# Side-chain replacements in a nanobody against a dioxygenase ferredoxin

The target was the benzene/toluene dioxygenase ferredoxin subunit from Nevskiaceae.

Target sequence: MGQRIHACNVQELADGEKRVVANAPLALAVCRVKDEWFAFENNCTHEDFPLTEGAVDGTEIECALHGARFCLRTGEIRAVPASCPIRVFPVHVNGDAVYVELP

Starting nanobody, numbered sequentially rather than by an antibody scheme: QVQLVESGGGVVQPGRSLRLSCAASGFTYDPISMGWYRQAPGKQRELVASIYIKYGYINYADSVKGRFTISRDNSKNTMYLQMNSLKPEDTAVYYCAKTERDEGGYLYMYWGQGTQVTVSS

Modelled complex:
Amino acid sequence: MGQRIHACNVQELADGEKRVVANAPLALAVCRVKDEWFAFENNCTHEDFPLTEGAVDGTEIECALHGARFCLRTGEIRAVPASCPIRVFPVHVNGDAVYVELP
Amino acid sequence: QVQLVESGGGVVQPGRSLRLSCAASGFTYDPISMGWYRQAPGKQRELVASIYIKYGYINYADSVKGRFTISRDNSKNTMYLQMNSLKPEDTAVYYCAKTERDEGGYLYMYWGQGTQVTVSS
Repeated sequence: MGQRIHACNVQELADGEKRVVANAPLALAVCRVKDEWFAFENNCTHEDFPLTEGAVDGTEIECALHGARFCLRTGEIRAVPASCPIRVFPVHVNGDAVYVELP
Repeated sequence: QVQLVESGGGVVQPGRSLRLSCAASGFTYDPISMGWYRQAPGKQRELVASIYIKYGYINYADSVKGRFTISRDNSKNTMYLQMNSLKPEDTAVYYCAKTERDEGGYLYMYWGQGTQVTVSS
């Protein structure tokens, strides 16, 4: 039922880097934290602002606009002013390729 | 039904300018963002420029910063990309896109058909 998107290759992002996935049917981004990969809807739920302009801190992402924070693993709120979680998606790394599973 | 129609592409010499237009029509939710993307032969589609509507936040790819300008004319529901100082590396199909939240709550990307820009002598 779902759709698998080739987001990038492993060597394309360093620790803490984020990327817009422009070949997706959703507003999608990925980021790398050490050897873990996370995929999320590229939008802060507080004010409709791209999360890729924010900062990654551990496994949390902070929106640049008002400092709302979200867990990259679960999408759950970690700091005000956020009041709704963000959507996150499973990531699969196969060899050098990073794939995101969309619903 | 959202329809996005690009125009203004063509063949130009290096150093010249083009202005792309994107007209939106049909039923839509208010867009969260609109933007221009491009895809060169053999490469993945990449973001060129985007505007987030509520705050007027504009983002450009590093490769076009200072040369390209995104703008909107709200009265005509039209977005533009002014492309100055064009280089052969800018050769690509250019797509306009917008993001809207659908009934399921997801932020969907809606794409135009694309317009070819070719920069060559």

Every structure and every effect on binding described here was computed, not measured.

## The CDR3 and CDR2 loops

As far as predicted binding went, glutamate in place of Tyr106 with phenylalanine in place of Leu107, both in the nanobody's CDR3, was strongly detrimental. Tyr106 had rested against the target's Leu26, Arg87, Phe89 and Pro103. Leu107 had lain against target Ala27, Glu41 and Asn43, its backbone hydrogen-bonded to Ala27 and Glu41. The variant could not be placed reliably on the target. A charge among largely nonpolar neighbours or a ring too bulky for the leucine site could have been responsible.

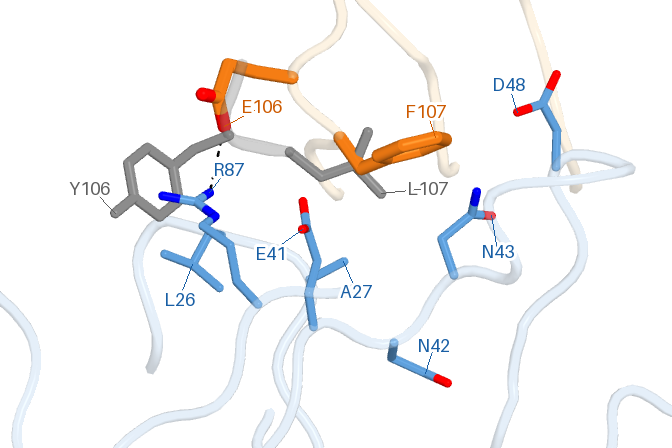
Glutamate in place of Tyr106 and phenylalanine in place of Leu107 near target Leu26, Glu41 and Arg87, with old side chains gray, new ones orange and target residues blue. Only one of the repeated predictions is pictured each time, with dashes for its possible hydrogen bonds; the text follows the consensus of the predictions, so the two can differ.

Binding was next modelled for proline in place of Tyr52, in CDR2, and the result was a large loss relative to the starting design. The tyrosine had packed against target Phe49 and Pro50, and no dependable complex emerged without it. Proline removed an aromatic surface and may also have distorted the backbone.

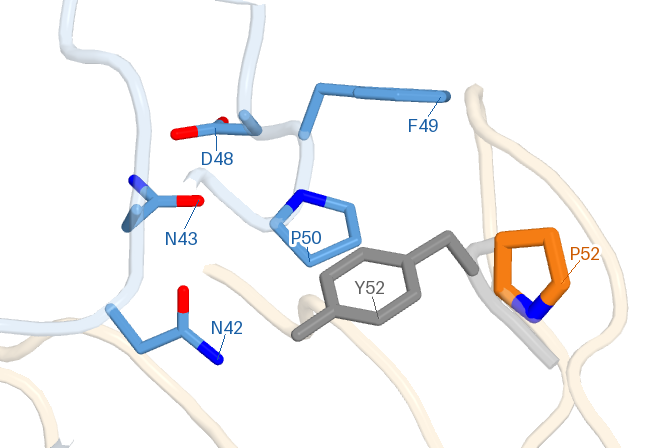
Proline in place of Tyr52, overlaid on the earlier pose beside target Phe49 and Pro50.

Histidine in place of Lys54 in CDR2, with leucine in place of Met109 in CDR3, was expected to weaken binding greatly. Lys54 had formed a salt bridge with target Glu47. Met109 had stretched across target Pro25, Leu26 and Ala27, with a main-chain hydrogen bond to Pro25. The new pose was uncertain, and either the lost charge or leucine's branched shape might have mattered.

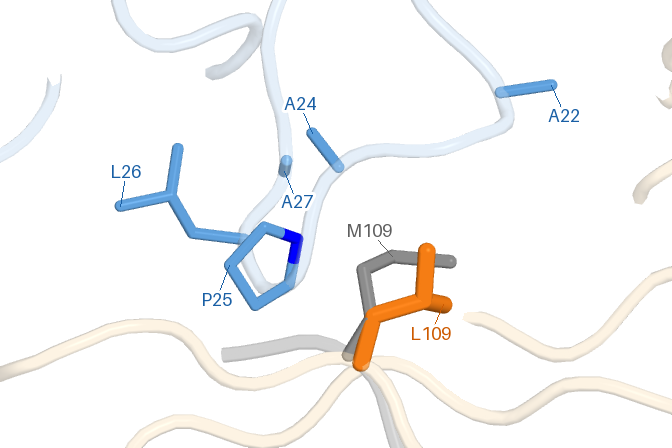
Leucine in place of Met109 near target Pro25, Leu26 and Ala27.

For histidine in place of Lys54 with tyrosine in place of Gly105 in CDR3, the predicted direction of binding was upward. His54 gave up the salt bridge and only grazed target Glu47 and Asp48, while Tyr105 kept glycine's backbone hydrogen bond to target Arg87. The nanobody's Tyr52 gained contact with target Asp48, and its Tyr55 met target Phe49 but lost a hydrogen bond to Glu47. Its Arg101 no longer lay near the like charge of target Arg87. These adjustments may have helped, although neither replacement could be credited alone. Tolerance of His54 also cast suspicion on Leu109 in the preceding variant. This variant became the working design.

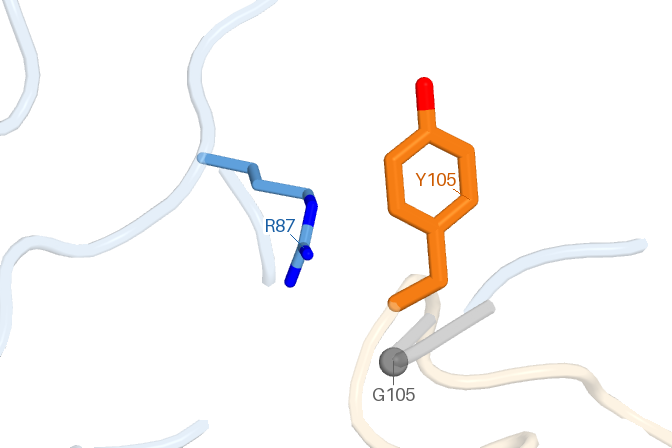
Tyrosine in place of Gly105 beside target Arg87.

## The start of CDR3 and position 52 of CDR2

In terms of predicted binding, isoleucine in place of Thr99 in CDR3 was detrimental. Threonine had hardly reached target Ala27, whereas isoleucine packed against it, but the nanobody's Tyr55 lost contact with target Phe49. Closer packing at one point apparently did not repay a disturbance elsewhere, and Thr99 was kept.

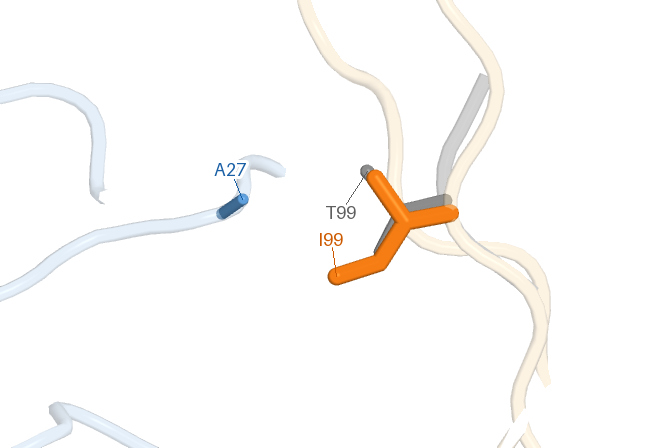
Isoleucine in place of Thr99 beside target Ala27.

When binding was computed for leucine in place of Tyr52, the result fell far below the working design. The ring had covered target Asp48, Phe49 and Pro50, and the variant found no convincing pose. Since leucine is far easier on a backbone than proline, the shared loss suggested that the tyrosine itself mattered.

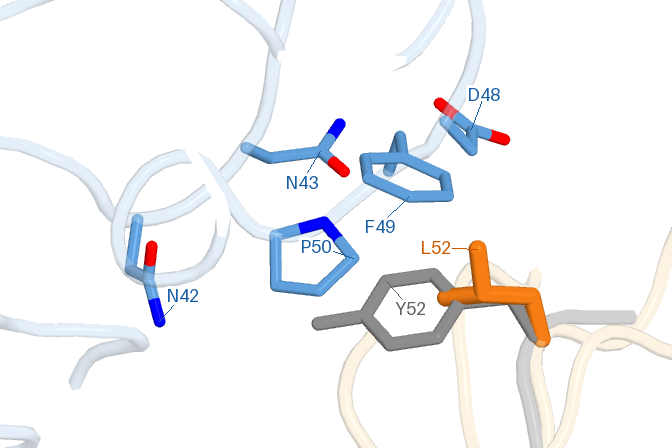
Leucine in place of Tyr52, overlaid on the earlier pose near target Asp48, Phe49 and Pro50.

Glycine in place of Asp102, in CDR3, was expected to improve binding. Neither residue touched the target consistently, so direct contacts did not explain the gain, although the nanobody's framework residue Arg45 now reached target Asn23. Glycine may have eased the turn of the loop, or removing a negative charge may have suited this acidic target. Gly102 was carried forward.

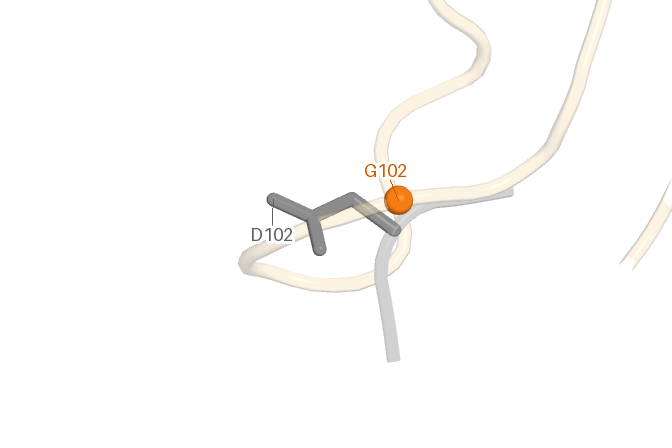
Glycine in place of Asp102, with no target residue near enough to be drawn.

## Side chains across the three loops

With valine in place of Tyr52 and tyrosine in place of Leu107, predicted binding moved sharply downward, and the pose became unreliable. Valine probably could not cover target Asp48, Phe49 and Pro50, while tyrosine may have crowded target Ala27, Glu41 and Asn43. Earlier replacements of Tyr52 had been as damaging alone, so this pair revealed little about position 107.

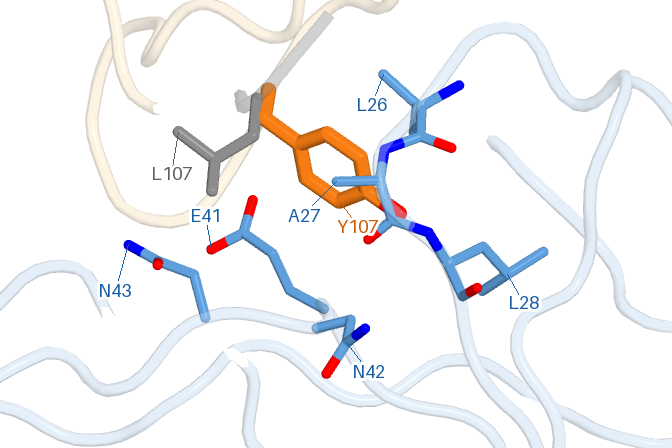
Tyrosine in place of Leu107, overlaid on the earlier pose near target Ala27, Glu41 and Asn43.

For modelled binding, methionine in place of Tyr57 in CDR2 with serine in place of Tyr108 in CDR3 was highly unfavorable. Tyr57 had leaned on target Phe49, Pro50 and Glu53 and hydrogen-bonded to that glutamate, while Tyr108 had covered target Leu26. No trustworthy complex was obtained, plausibly because aromatic packing had been removed from both loops.

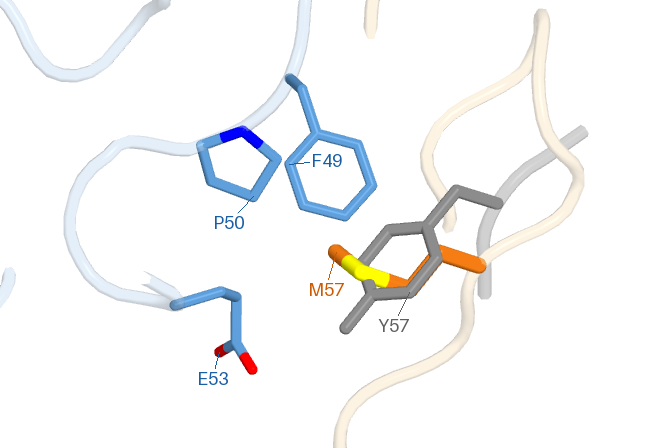
Methionine in place of Tyr57 near target Phe49, Pro50 and Glu53.

Binding was examined for threonine in place of Ile32 in CDR1 with lysine in place of Met109, and the prediction was a large loss against the working design. Ile32 had touched target Asp48, and Met109 had spanned the target's nonpolar stretch from Pro25 to Ala27. A charged lysine would be expected to suit that stretch poorly, but the pose was uncertain and the two effects could not be separated.

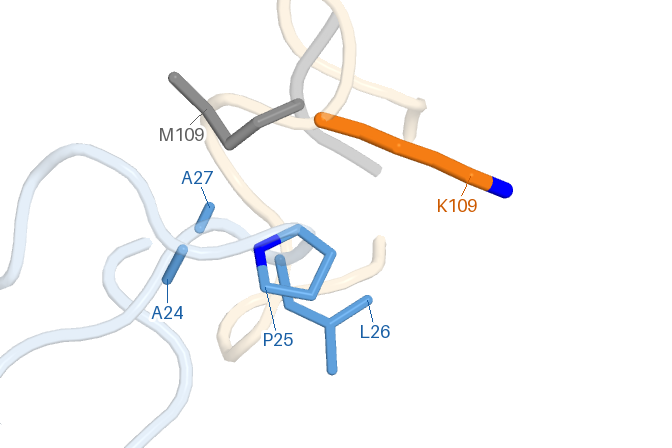
Lysine in place of Met109, overlaid on the earlier pose near target Pro25, Leu26 and Ala27.

Glutamate in place of Tyr105 with lysine in place of Tyr106 was predicted to weaken binding severely. Tyr105 had held target Arg87 through its backbone, whereas Tyr106 had packed against target Leu26, Arg87 and Pro103. The variant had no well-defined position on the target. Lys106 was a plausible cause, since it removed the ring and could have repelled the arginine.

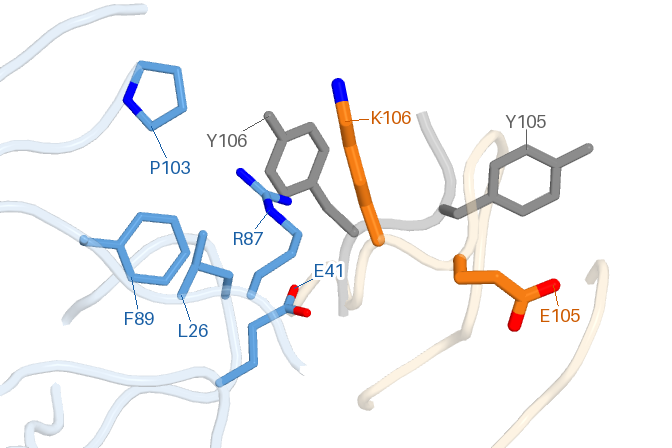
Glutamate in place of Tyr105 and lysine in place of Tyr106 near target Leu26, Arg87 and Pro103.

For lysine in place of Gly104 with arginine in place of Tyr108, both in CDR3, the computed direction of binding was steeply downward. Lys104 lost glycine's backbone hydrogen bond to target Arg87 and made no lasting contact. Arg108 left target Leu26 and merely brushed Pro25. Each replacement thus gave up an interaction, and either could have contributed.

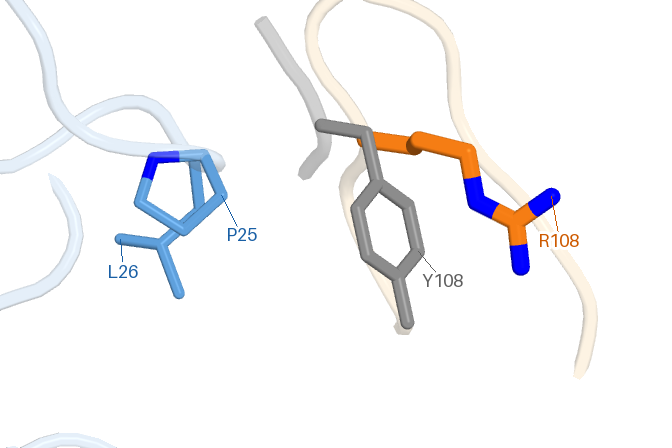
Arginine in place of Tyr108 near target Pro25 and Leu26.

As far as predicted binding was concerned, valine in place of Tyr57 was detrimental. The shorter side chain still reached target Phe49 but lost Pro50 and the hydrogen bond to Glu53. The nanobody's Arg45 left target Asn23, and its Trp111 lost a hydrogen bond to the backbone of target Ala24. Its Arg101 gained a salt bridge with target Glu41 but also approached the positive Arg87. The losses apparently dominated, and the working design was unchanged.

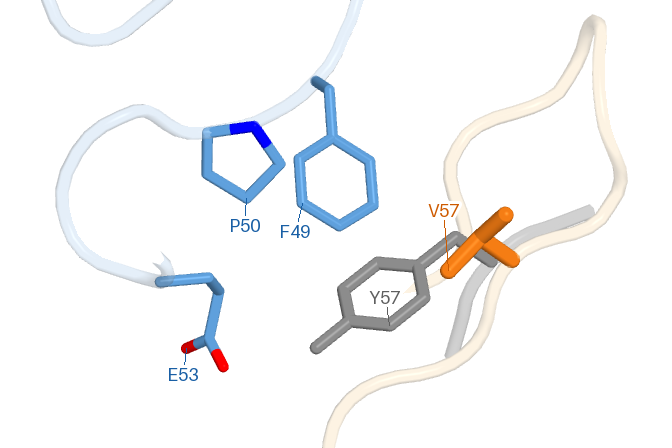
Valine in place of Tyr57 near target Phe49, Pro50 and Glu53.

## The CDR3 segment along target Pro25 to Ala27

Binding was modelled for tryptophan in place of Tyr106 with aspartate in place of Tyr108, giving a large loss relative to the working design and no reliable pose. Tryptophan may have been too large for the site among target Leu26, Arg87 and Pro103. Aspartate, meanwhile, offered a charge where a ring had covered Leu26, so the variant did not show whether Trp106 alone was tolerable.

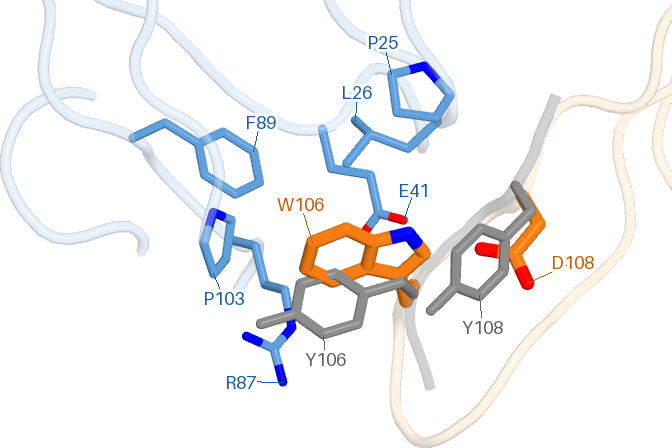
Tryptophan in place of Tyr106 and aspartate in place of Tyr108 near target Leu26, Arg87 and Pro103.

Valine in place of Tyr108 was expected to weaken binding greatly, and the complex was again poorly defined. This single replacement isolated the position. A small hydrophobic group seemed no substitute for the broad ring against target Leu26, consistent with the paired variants carrying serine, arginine or aspartate here.

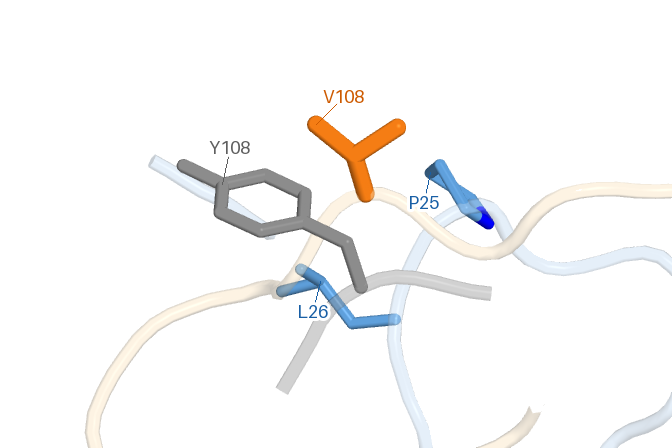
Valine in place of Tyr108, overlaid on the earlier pose near target Pro25 and Leu26.

With leucine in place of Tyr55 in CDR2 and arginine in place of Leu107, predicted binding went far downward. Leu55 kept tyrosine's contact with target Leu65 and added Glu47. Arg107 preserved the backbone hydrogen bonds and formed a salt bridge with target Glu41, but lost packing against Ala27 and Asn43. The nanobody's Met109 also stopped packing on target Pro25. The new ion pair may not have repaid the poorer fit, though a cost from Leu55 could not be excluded.

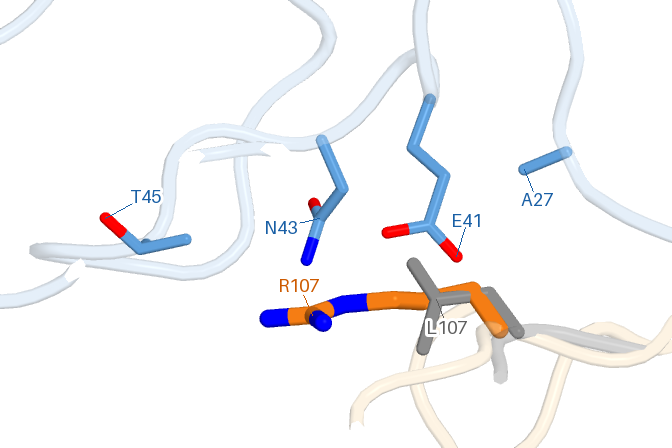
Arginine in place of Leu107 near target Ala27, Glu41 and Asn43.

In terms of computed binding, glycine in place of Met109 was very harmful, and no credible pose remained. Glycine could in principle keep the main-chain hydrogen bond to target Pro25, but had no side chain to lay across Pro25, Leu26 and Ala27. Lost packing and a looser backbone were both likely costs.

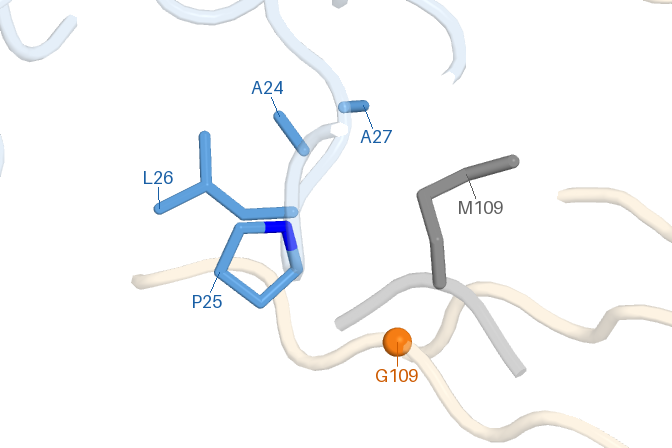
Glycine in place of Met109 near target Pro25, Leu26 and Ala27.

## Loop positions 32, 57 and 105

Binding was examined for valine in place of Ile32 together with valine in place of Tyr57, and the prediction was a gain over the working design. Val32 still rested on target Asp48, while Val57 left target Phe49, Pro50 and Glu53 and only skimmed Glu47. The nanobody shifted, bringing its framework Gln44 onto target Arg19 and its Leu47 onto target Phe49 and Glu53. Its Tyr37, Arg45 and Tyr55 parted from target Ala22, Asn23 and Leu65, respectively.

Val57 alone had been unfavorable, so the gain depended on Val32, whether by itself or through the combination. The smaller side chains may have let the framework settle against the target. Both were carried forward.

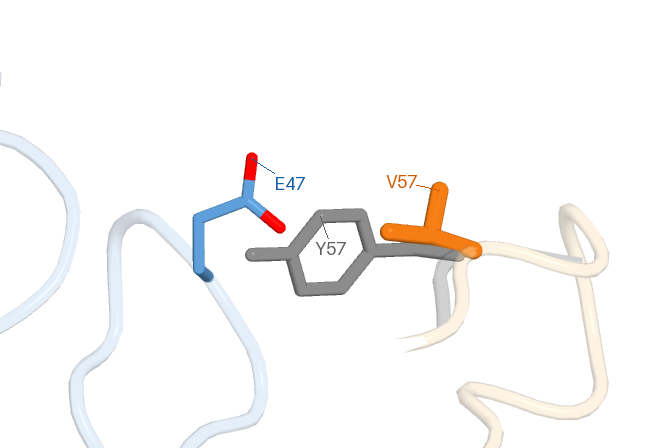
Valine in place of Tyr57 near target Glu47, with the earlier nanobody overlaid on the new pose.

Glycine in place of Tyr105, restoring the original residue, was expected to leave binding about as it was. The backbone hydrogen bond to target Arg87 gave way to a glancing contact. The ring therefore seemed dispensable, hinting that His54 had mattered more in their joint gain, although the pose had since changed. The working design kept Tyr105.

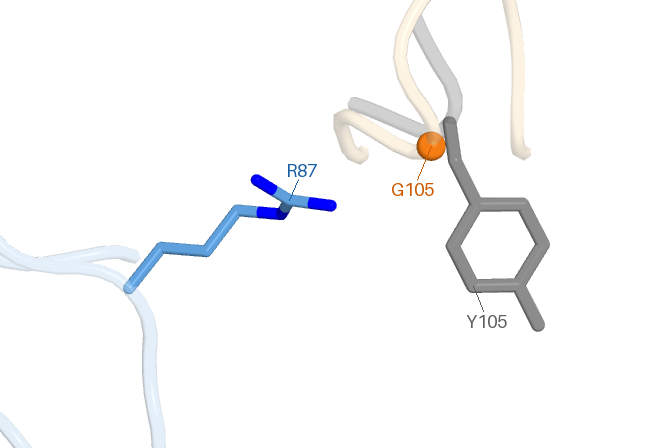
Glycine in place of Tyr105 beside target Arg87.

## The interface as a whole

The best design carried Val32, His54, Val57, Gly102 and Tyr105. It was predicted to bind far better than the starting nanobody, and its interface was modelled with moderate confidence.

Final sequence: QVQLVESGGGVVQPGRSLRLSCAASGFTYDPVSMGWYRQAPGKQRELVASIYIHYGVINYADSVKGRFTISRDNSKNTMYLQMNSLKPEDTAVYYCAKTERGEGYYLYMYWGQGTQVTVSS

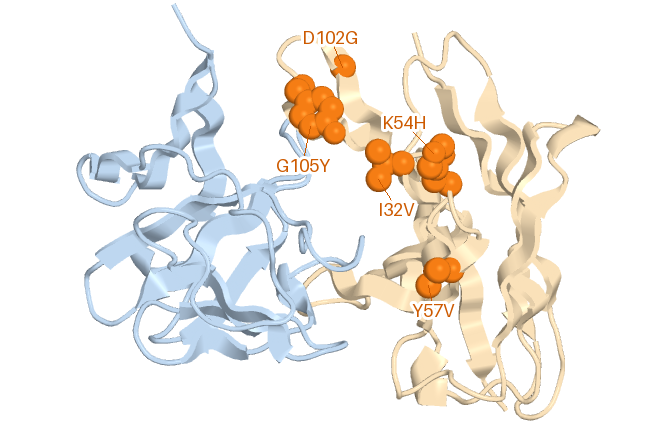
The final complex, with the target pale blue, the nanobody pale orange and side chains that differ from the start as orange spheres.

The predictions favored an intact CDR3 segment from 106 to 109: tyrosine at 106 against target Leu26, Arg87 and Pro103, leucine at 107 against Ala27, Glu41 and Asn43, tyrosine at 108 over Leu26, and methionine at 109 along Leu26 and Ala27. The evidence was direct for 108 and 109, whereas 106 and 107 were changed only in paired variants. Backbone hydrogen bonds to target Pro25, Ala27, Glu41 and Arg87 secured the loop, along with a salt bridge from the nanobody's Arg101 to target Glu41.

Elsewhere in the nanobody, the predictions favored keeping Tyr52 against target Asp48, with glycine at 102, histidine at 54 and valines together at 32 and 57. In that arrangement the nanobody's Leu47 and Asn59 covered target Phe49, its Gln44 hydrogen-bonded to target Arg19, and its Trp111 rested on target Val20 and Ala22. They disfavored removing the rings at 52 and 108, stripping the side chain from 109, and every variant that put a charge in positions 106 to 109, even one that formed a new salt bridge.